A minibinder against a class I SAM-dependent methyltransferase

The starting design, a 71-residue minibinder, laid its third strand along a strand of the target, a class I SAM-dependent methyltransferase from Brevibacillus borstelensis, and rested two helices on the neighbouring surface. All structures and effects on binding described here came from computation, and none was measured.

Target sequence: SKGCTSETKLGTFFAFPYFGGMFDFVVTSFALHHLTDDQKTLALAECKRVLKPGGRLVIADSMFADEEHRALHIRALLQAGRKEAVAEIEDEYYADRSKLVQNLQELGFRVQARQLTTYVHLIEAKLM

Starting binder sequence: NEEEEEGEVELPPFENPDGTRVALVASMNPEQQEELLELLDEAEETDPDSAENVRAMMRAIRRFLAAIAAQ

Predicted complex (target, then binder):
């Protein structure tokens, strides 16, 4: 069959069952924010491994722009009495965009990022 | 049958009609993915590279949602 059946387990993101340099695009949506910082680093490196030179990594996920923005947002929610919303954020539902961008740049990607909603951000990374 | 407690999947890679190869890793939350499609469709694209990236993501998500619906 031309189709490839891949594992549906969490650990697949750290070790894709593919040779290096196979893909023009790696697309991930709402799959990174669950991972620890170390796991995110491993996942991004795996994305780089399977991408062709000039290939693209496109990420859409729950994020804050940086720790300062996260802290200010939590403070605003607490001032508004929205404790359940704060608890949700504190469960590490949201990635730190600045750390993701830094990791990608260190891996050799040219990176653009933009915020789509209060919590959803898009990162576009081209492997140079 | 694997336990999928964290709600995410890696779909089989696919090849677009123009030969472009794509890998996708996505959460198993169809409502969240559908909301993302709407956000991407409404996004303003003035950069051809960004437009290409957004189109690739939207196509991948649509294939994911179709695969889920077929189960």
């Amino acid at each position: 069959s031309k189709g490839c059946t891949s594992e549906t387990k969490l650990g697949t993101f750290f070790a894709f069952p593919y040779f290096g340099g196979m893909f023009d695009f790696v697309v991930t949506s709402f799959a990174l924010h669950h991972l620890t910082d170390d796991q995110k680093t491993l996942a991004l490196a795996e994305c780089k491994r399977v991408l062709k030179p000039g290939g693209r990594l496109v990420i859409a996920d729950s994020m804050f722009a940086d720790e300062e923005h996260r802290a200010l947002h939590i403070r605003a929610l607490l001032q508004a009495g929205r404790k359940e919303a704060v608890a949700e954020i504190e469960d590490e539902y949201y990635a730190d965009r600045s750390k993701l961008v830094q990791n990608l740049q260190e891996l050799g990607f040219r990176v653009q990022a933009r915020q789509l909603t209060t919590y959803v951000h898009l990162i576009e990374a081209k492997l140079m | 049958n694997e336990e999928e407690e964290e709600g995410e999947v890696e779909l089989p890679p696919f090849e677009n009609p123009d030969g472009t190869r794509v890998a996708l890793v996505a959460s198993m939350n169809p409502e969240q993915q559908e909301e993302l499609l709407e956000l991407l469709d409404e996004a303003e694209e003035t950069d051809p590279d960004s437009a290409e990236n957004v189109r690739a993501m939207m196509r991948a998500i649509r294939r994911f949602l179709a695969a889920i619906a077929a189960q």

Binder Arg21, Ala23, Val25 and Ser27 formed backbone hydrogen bonds along target Asp24 to Ser29. The binder's first strand lay against the target's N-terminal region, and its helices touched target Phe25, Phe30, Val58 and Ala60, with salt bridges nearby. Each mutant carried two swaps in the binder and was compared with the template, the best design up to that point.

For Glu10Asn + Glu45Trp, the model expected binding to fall sharply, and it found no reliable pose. Binder Glu10 had hydrogen-bonded to target Tyr18, and loop residue Glu45 had paired with target Arg114. Tryptophan cannot form that salt bridge, though either swap could have been responsible.

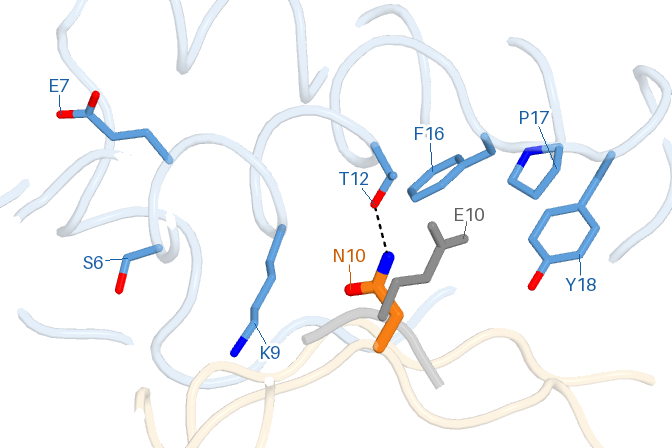
Glu10Asn near target Thr12, Phe16 and Tyr18, with the old side chain gray, the new one orange and target residues blue. These views use one predicted model apiece and draw its polar contacts as dashes; only those that persist from model to model count as bonds in the text.

The binder was next changed by Val25Thr + Met57Asn. Severe impairment was predicted, with no dependable placement. Binder Val25 had nestled against target Phe13, Phe16 and Ala31, while Met57, in the second helix, covered target Val27 and Val58 to Ala60. Polar groups were probably costly to bury in these greasy patches.

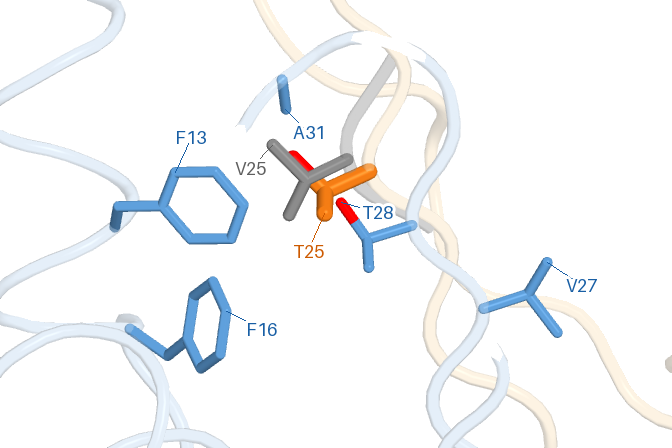
Val25Thr near target Phe13, Phe16 and Ala31.

The Val25Lys + Leu39Asp mutant was judged far worse in predicted binding, and its position was uncertain. Binder Leu39, in the first helix, had leaned on target Thr117 and Val120. Both swaps put charges at nonpolar contacts, where shedding water would presumably go unrewarded.

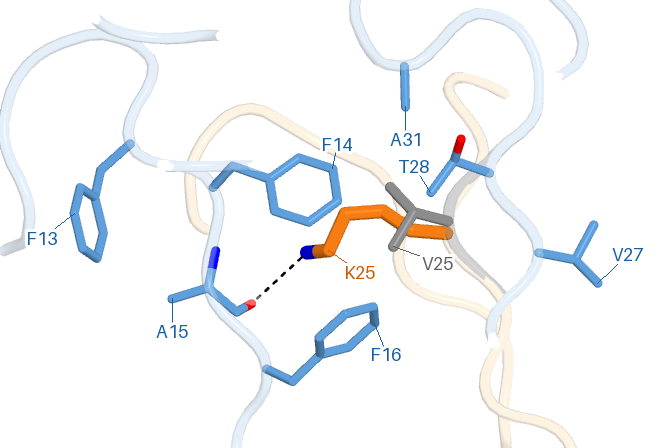
Val25Lys near target Phe13, Phe16 and Ala31.

Gln32Ile + Glu44Gln was classed as strongly affinity-reducing in the model, which could not settle on a complex. Binder Gln32 had rested on target Phe30, and Glu44 had bonded to target Arg114 through its backbone. Glutamine could keep that bond, casting some suspicion on isoleucine, whose branched side chain suits a helix less well.

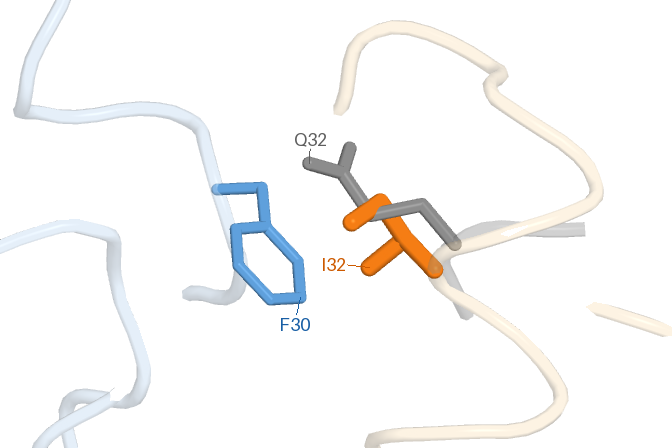
Gln32Ile, overlaid on the template's pose, beside target Phe30.

The computed outcome of Pro13Val + Val25Thr was a large loss, with the binder shifted. Its loop residue Val13 kept proline's contacts with target Tyr18 and Phe23 and added a backbone bond to target Glu7. Binder Thr25 gained hydrogen bonds to target Val27 and Thr28, but lost target Ala31 and the backbone pairing with target Ser29. The new bonds apparently did not repay the disturbed fit.

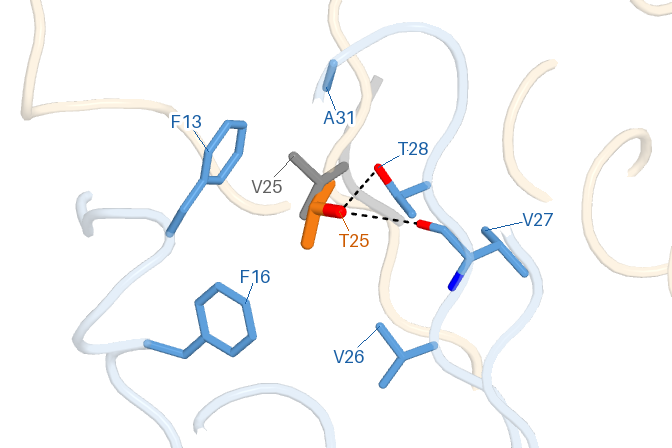
Val25Thr near target Phe13, Phe16, Val27 and Thr28.

With Val25Ile + Met57Asp, predicted binding moved steeply downward, and no credible pose emerged. Isoleucine preserved the nonpolar character of binder position 25 while adding bulk. Aspartate at binder position 57 was the likelier culprit, bringing a charge to target Val27 and Val58.

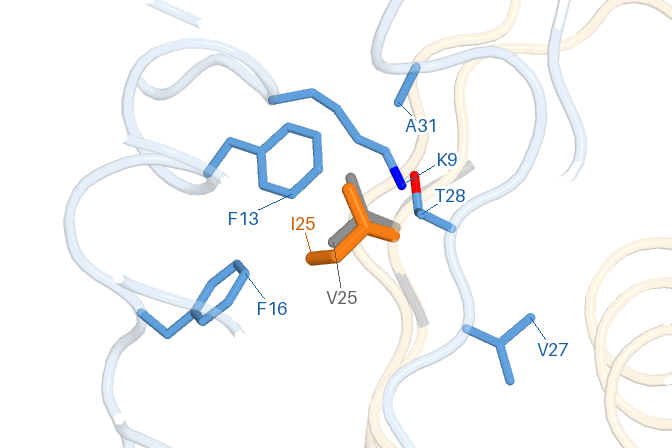
Val25Ile near target Phe13, Phe16 and Ala31.

For Arg21Lys + Gln32Ile, the model expected binding to drop heavily. Binder Lys21 retained arginine's backbone bonds and its contact with target Phe23, but the pose moved and binder Ile32 met target Val120 instead of Phe30. A second large loss involving Ile32 suggested that it was unsuitable, although it was never tried alone.

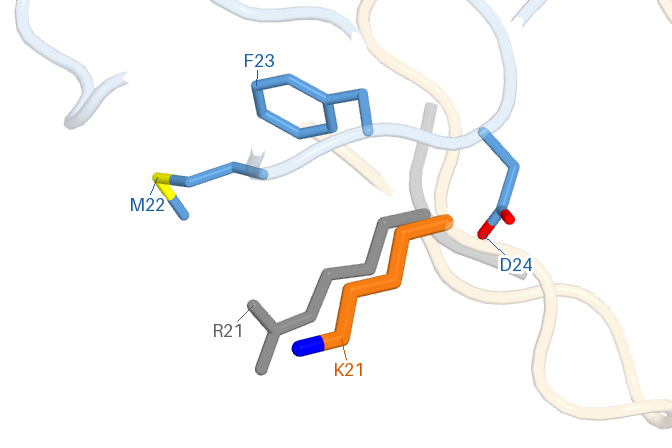
Arg21Lys beside target Met22, Phe23 and Asp24.

Ala26Leu + Ala56Val brought a predicted enhancement, and this mutant became the template. In the binder's pairing strand, Ala26 had only grazed the target, whereas leucine reached target Thr28 and Ser29. Binder Val56 offered target Phe25 more hydrocarbon than alanine had. Both swaps plausibly filled spare room.

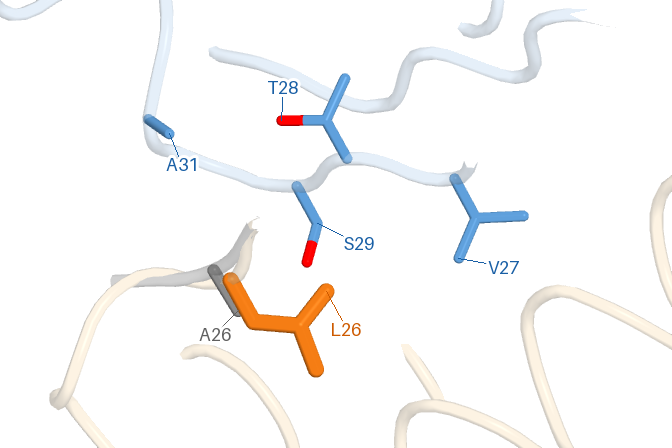
Ala26Leu beside target Thr28, Ser29 and Ala31.

Against this new template, Leu24Ala + Glu52Arg was judged better in predicted binding and was carried forward in turn. Binder position 24 merely brushed target Val27 before and after. Binder Arg52 stayed on target Phe25 but gave up glutamate's salt bridge to target Arg56. Binder Leu39 gained target Leu116, while Leu26 lost its recent contacts. These changes offered no clear explanation for the gain.

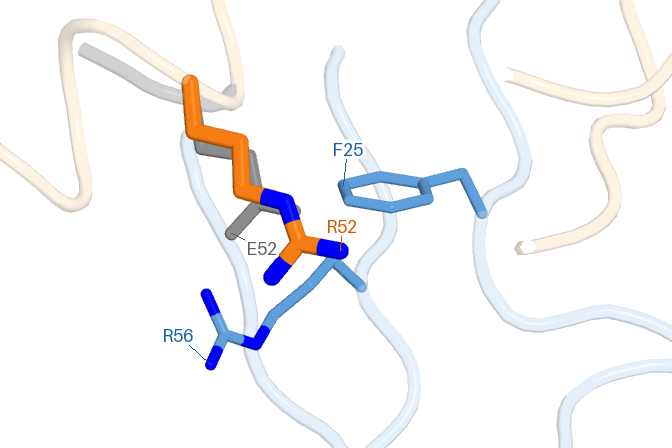
Glu52Arg beside target Phe25 and Arg56.

Gln32Met + Ala60Pro was rated affinity-reducing by the model. Binder Met32 still touched target Phe30, and position 60 remained marginal to the interface, yet the salt bridges from binder Glu45 and Asp49 to target Arg114 and Arg56 disappeared. Proline, lacking a backbone NH, may have distorted the second helix.

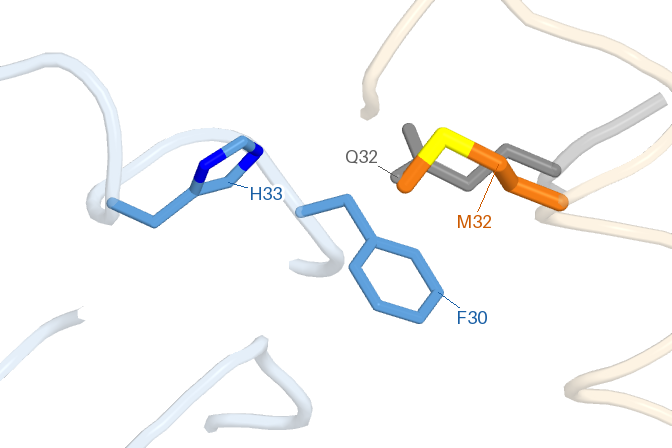
Gln32Met beside target Phe30 and His33.

The predicted result of Thr20Ile + Ile61Met was a loss. Binder Ile20 touched target Asp24 and Phe25 just as threonine had, while Met61 let go of a faint contact with target Ser29. A few contacts appeared elsewhere, so the cause remained unclear.

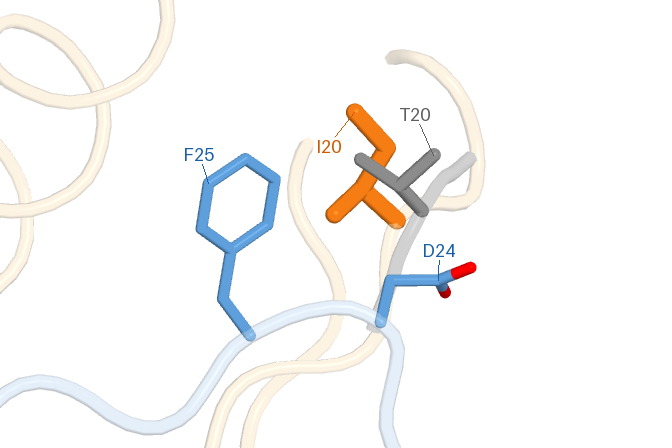
Thr20Ile beside target Asp24 and Phe25.

For Val22Ile + Gln33Leu, the computed direction of binding was downward. Binder Ile22 kept valine's contact with target Phe25. Binder Gln33, in the first helix, had hydrogen-bonded to both the backbone and side chain of target Ser29. Leucine could do neither, which probably contributed to the decline.

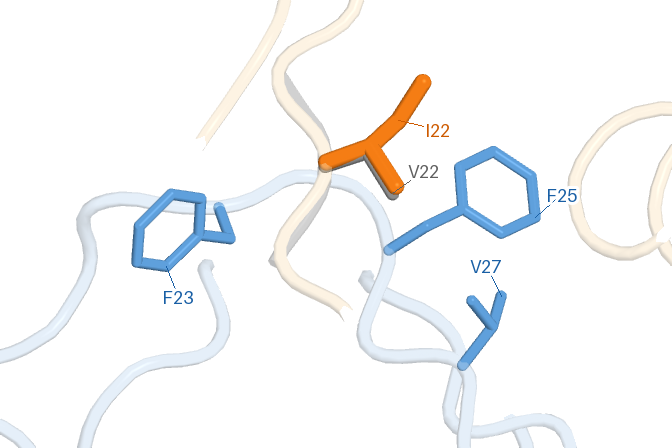
Val22Ile beside target Phe23, Phe25 and Val27.

With Glu8Tyr + Ala24Glu, the model expected binding to fall. Binder Glu8 had touched only target Ala31, whereas tyrosine also reached target Lys9, Leu10 and Phe13 and bonded to the backbone of the first two. Binder Glu24 hardly met target Val27, but a charge near that nonpolar residue may have outweighed the added contacts.

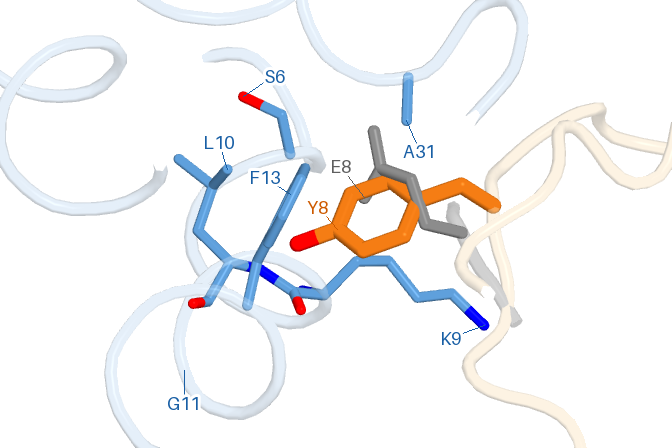
Glu8Tyr near target Lys9, Leu10, Phe13 and Ala31.

The swaps Val22Phe + Val54Glu led to severe predicted impairment and left no trustworthy pose. Binder Val22 had sat against target Phe25, and Val54, in the second helix, had scarcely reached target Arg114 and Leu122. The ring may have crowded the paired strands, or the charge may have unsettled the binder's own packing.

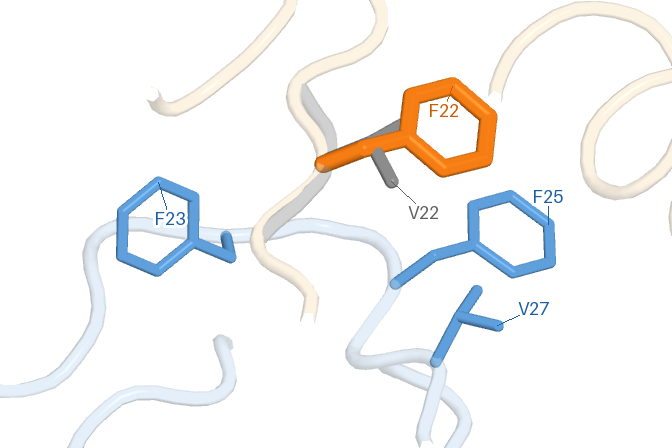
Val22Phe beside target Phe23, Phe25 and Val27.

The Glu10Ile + Arg52Leu mutant was judged about equivalent in predicted binding, so the template stayed. Binder Ile10 traded the hydrogen bond to target Tyr18 for nonpolar contact with target Gly11, Phe16 and Tyr18, and Leu52 still lay on target Phe25. Neither original charge seemed essential.

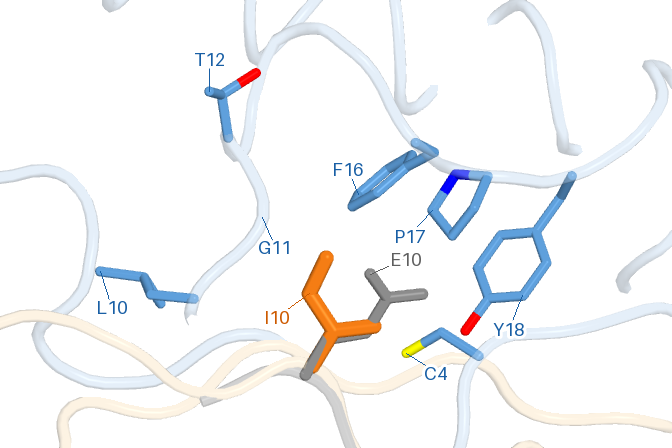
Glu10Ile near target Gly11, Phe16 and Tyr18.

Glu8Met + Met57Ile was classed as roughly affinity-neutral in the model and was not kept. Binder Met8 added target Phe13 to its contact with Ala31. Binder Ile57 held target Val27 and Val58 but lost Ile59 and Ala60. Set beside the asparagine and aspartate mutants, this suggested that position 57 chiefly needed to be nonpolar.

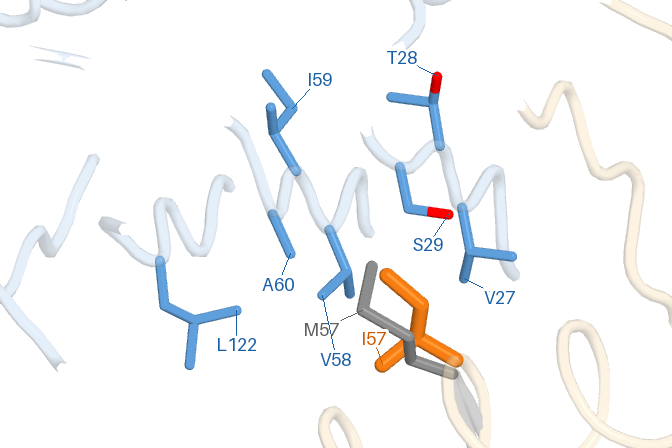
Met57Ile near target Val27, Val58, Ile59 and Ala60.

The computed outcome of Arg21Phe + Leu26Phe was a loss. Binder Phe21 preserved the backbone pairing and the contact with target Phe23, and binder Phe26 reached target Thr28 and Ser29, which leucine by then had largely left. The contacts did not account for the decline.

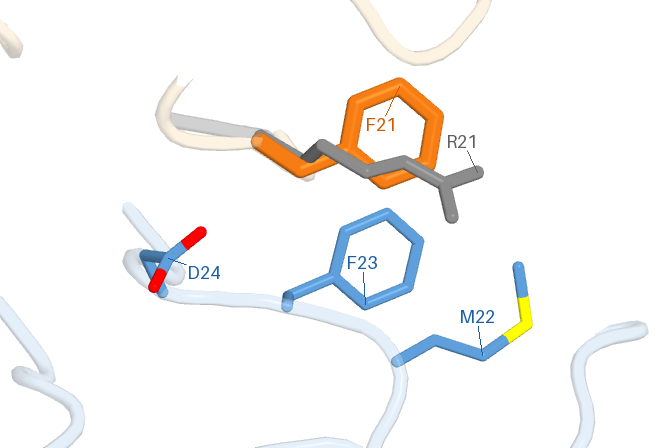
Arg21Phe beside target Met22, Phe23 and Asp24.

With Arg21Pro + Ala23Leu, predicted binding headed sharply downward, and the binder could not be placed reliably. Both positions had paired with the target backbone, spanning Asp24 to Val27. Proline cannot donate a backbone hydrogen bond, and leucine may have been too large beside target Phe23.

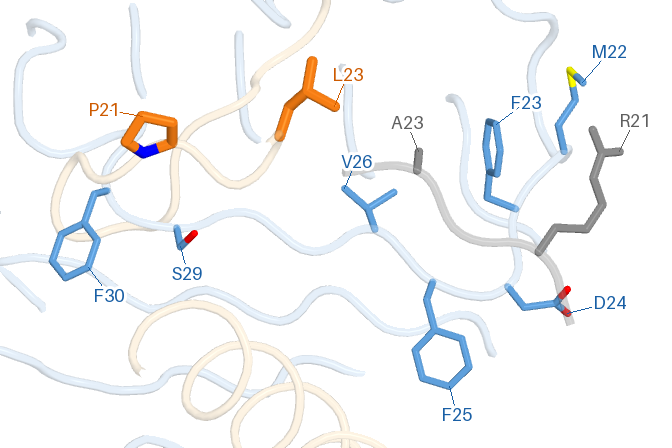
Arg21Pro + Ala23Leu, overlaid on the template's pose, along target Phe23, Asp24 and Phe25.

The best design overall carried Leu24Ala + Ala26Leu + Glu52Arg + Ala56Val. It was predicted to bind better than the start, through a confidently modelled interface.

Final binder sequence: NEEEEEGEVELPPFENPDGTRVAAVLSMNPEQQEELLELLDEAEETDPDSARNVRVMMRAIRRFLAAIAAQ

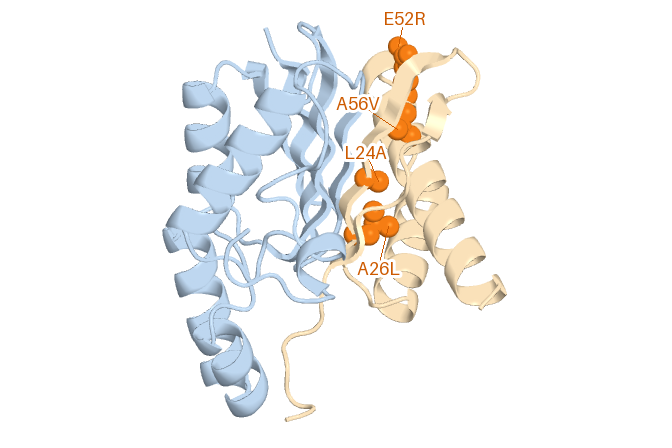
The final complex, with the target pale blue, the binder pale orange and side chains that differ from the start as orange spheres.

The predictions favored an intact strand pairing through binder positions 21, 23, 25 and 27, with Arg21 and small Ala23 beside target Phe23, Val22 on target Phe25, and Val25 against target Phe16. In the helices they favored Gln32 on target Phe30, Gln33 bonding to target Ser29, nonpolar Leu36 and Leu39, and methionine or isoleucine at 57, with Glu45 and Asp49 facing the target's arginines. The gains came in pairs, Leu26 with Val56 and Ala24 with Arg52, so no single swap earned the credit. Binder positions 8 and 10 appeared to tolerate aliphatic side chains. Subject to the same pairing caveat, the predictions argued against polar or charged groups at nonpolar contacts, proline in the pairing strand or second helix, isoleucine at 32, and extra bulk at 22, 23 or 25.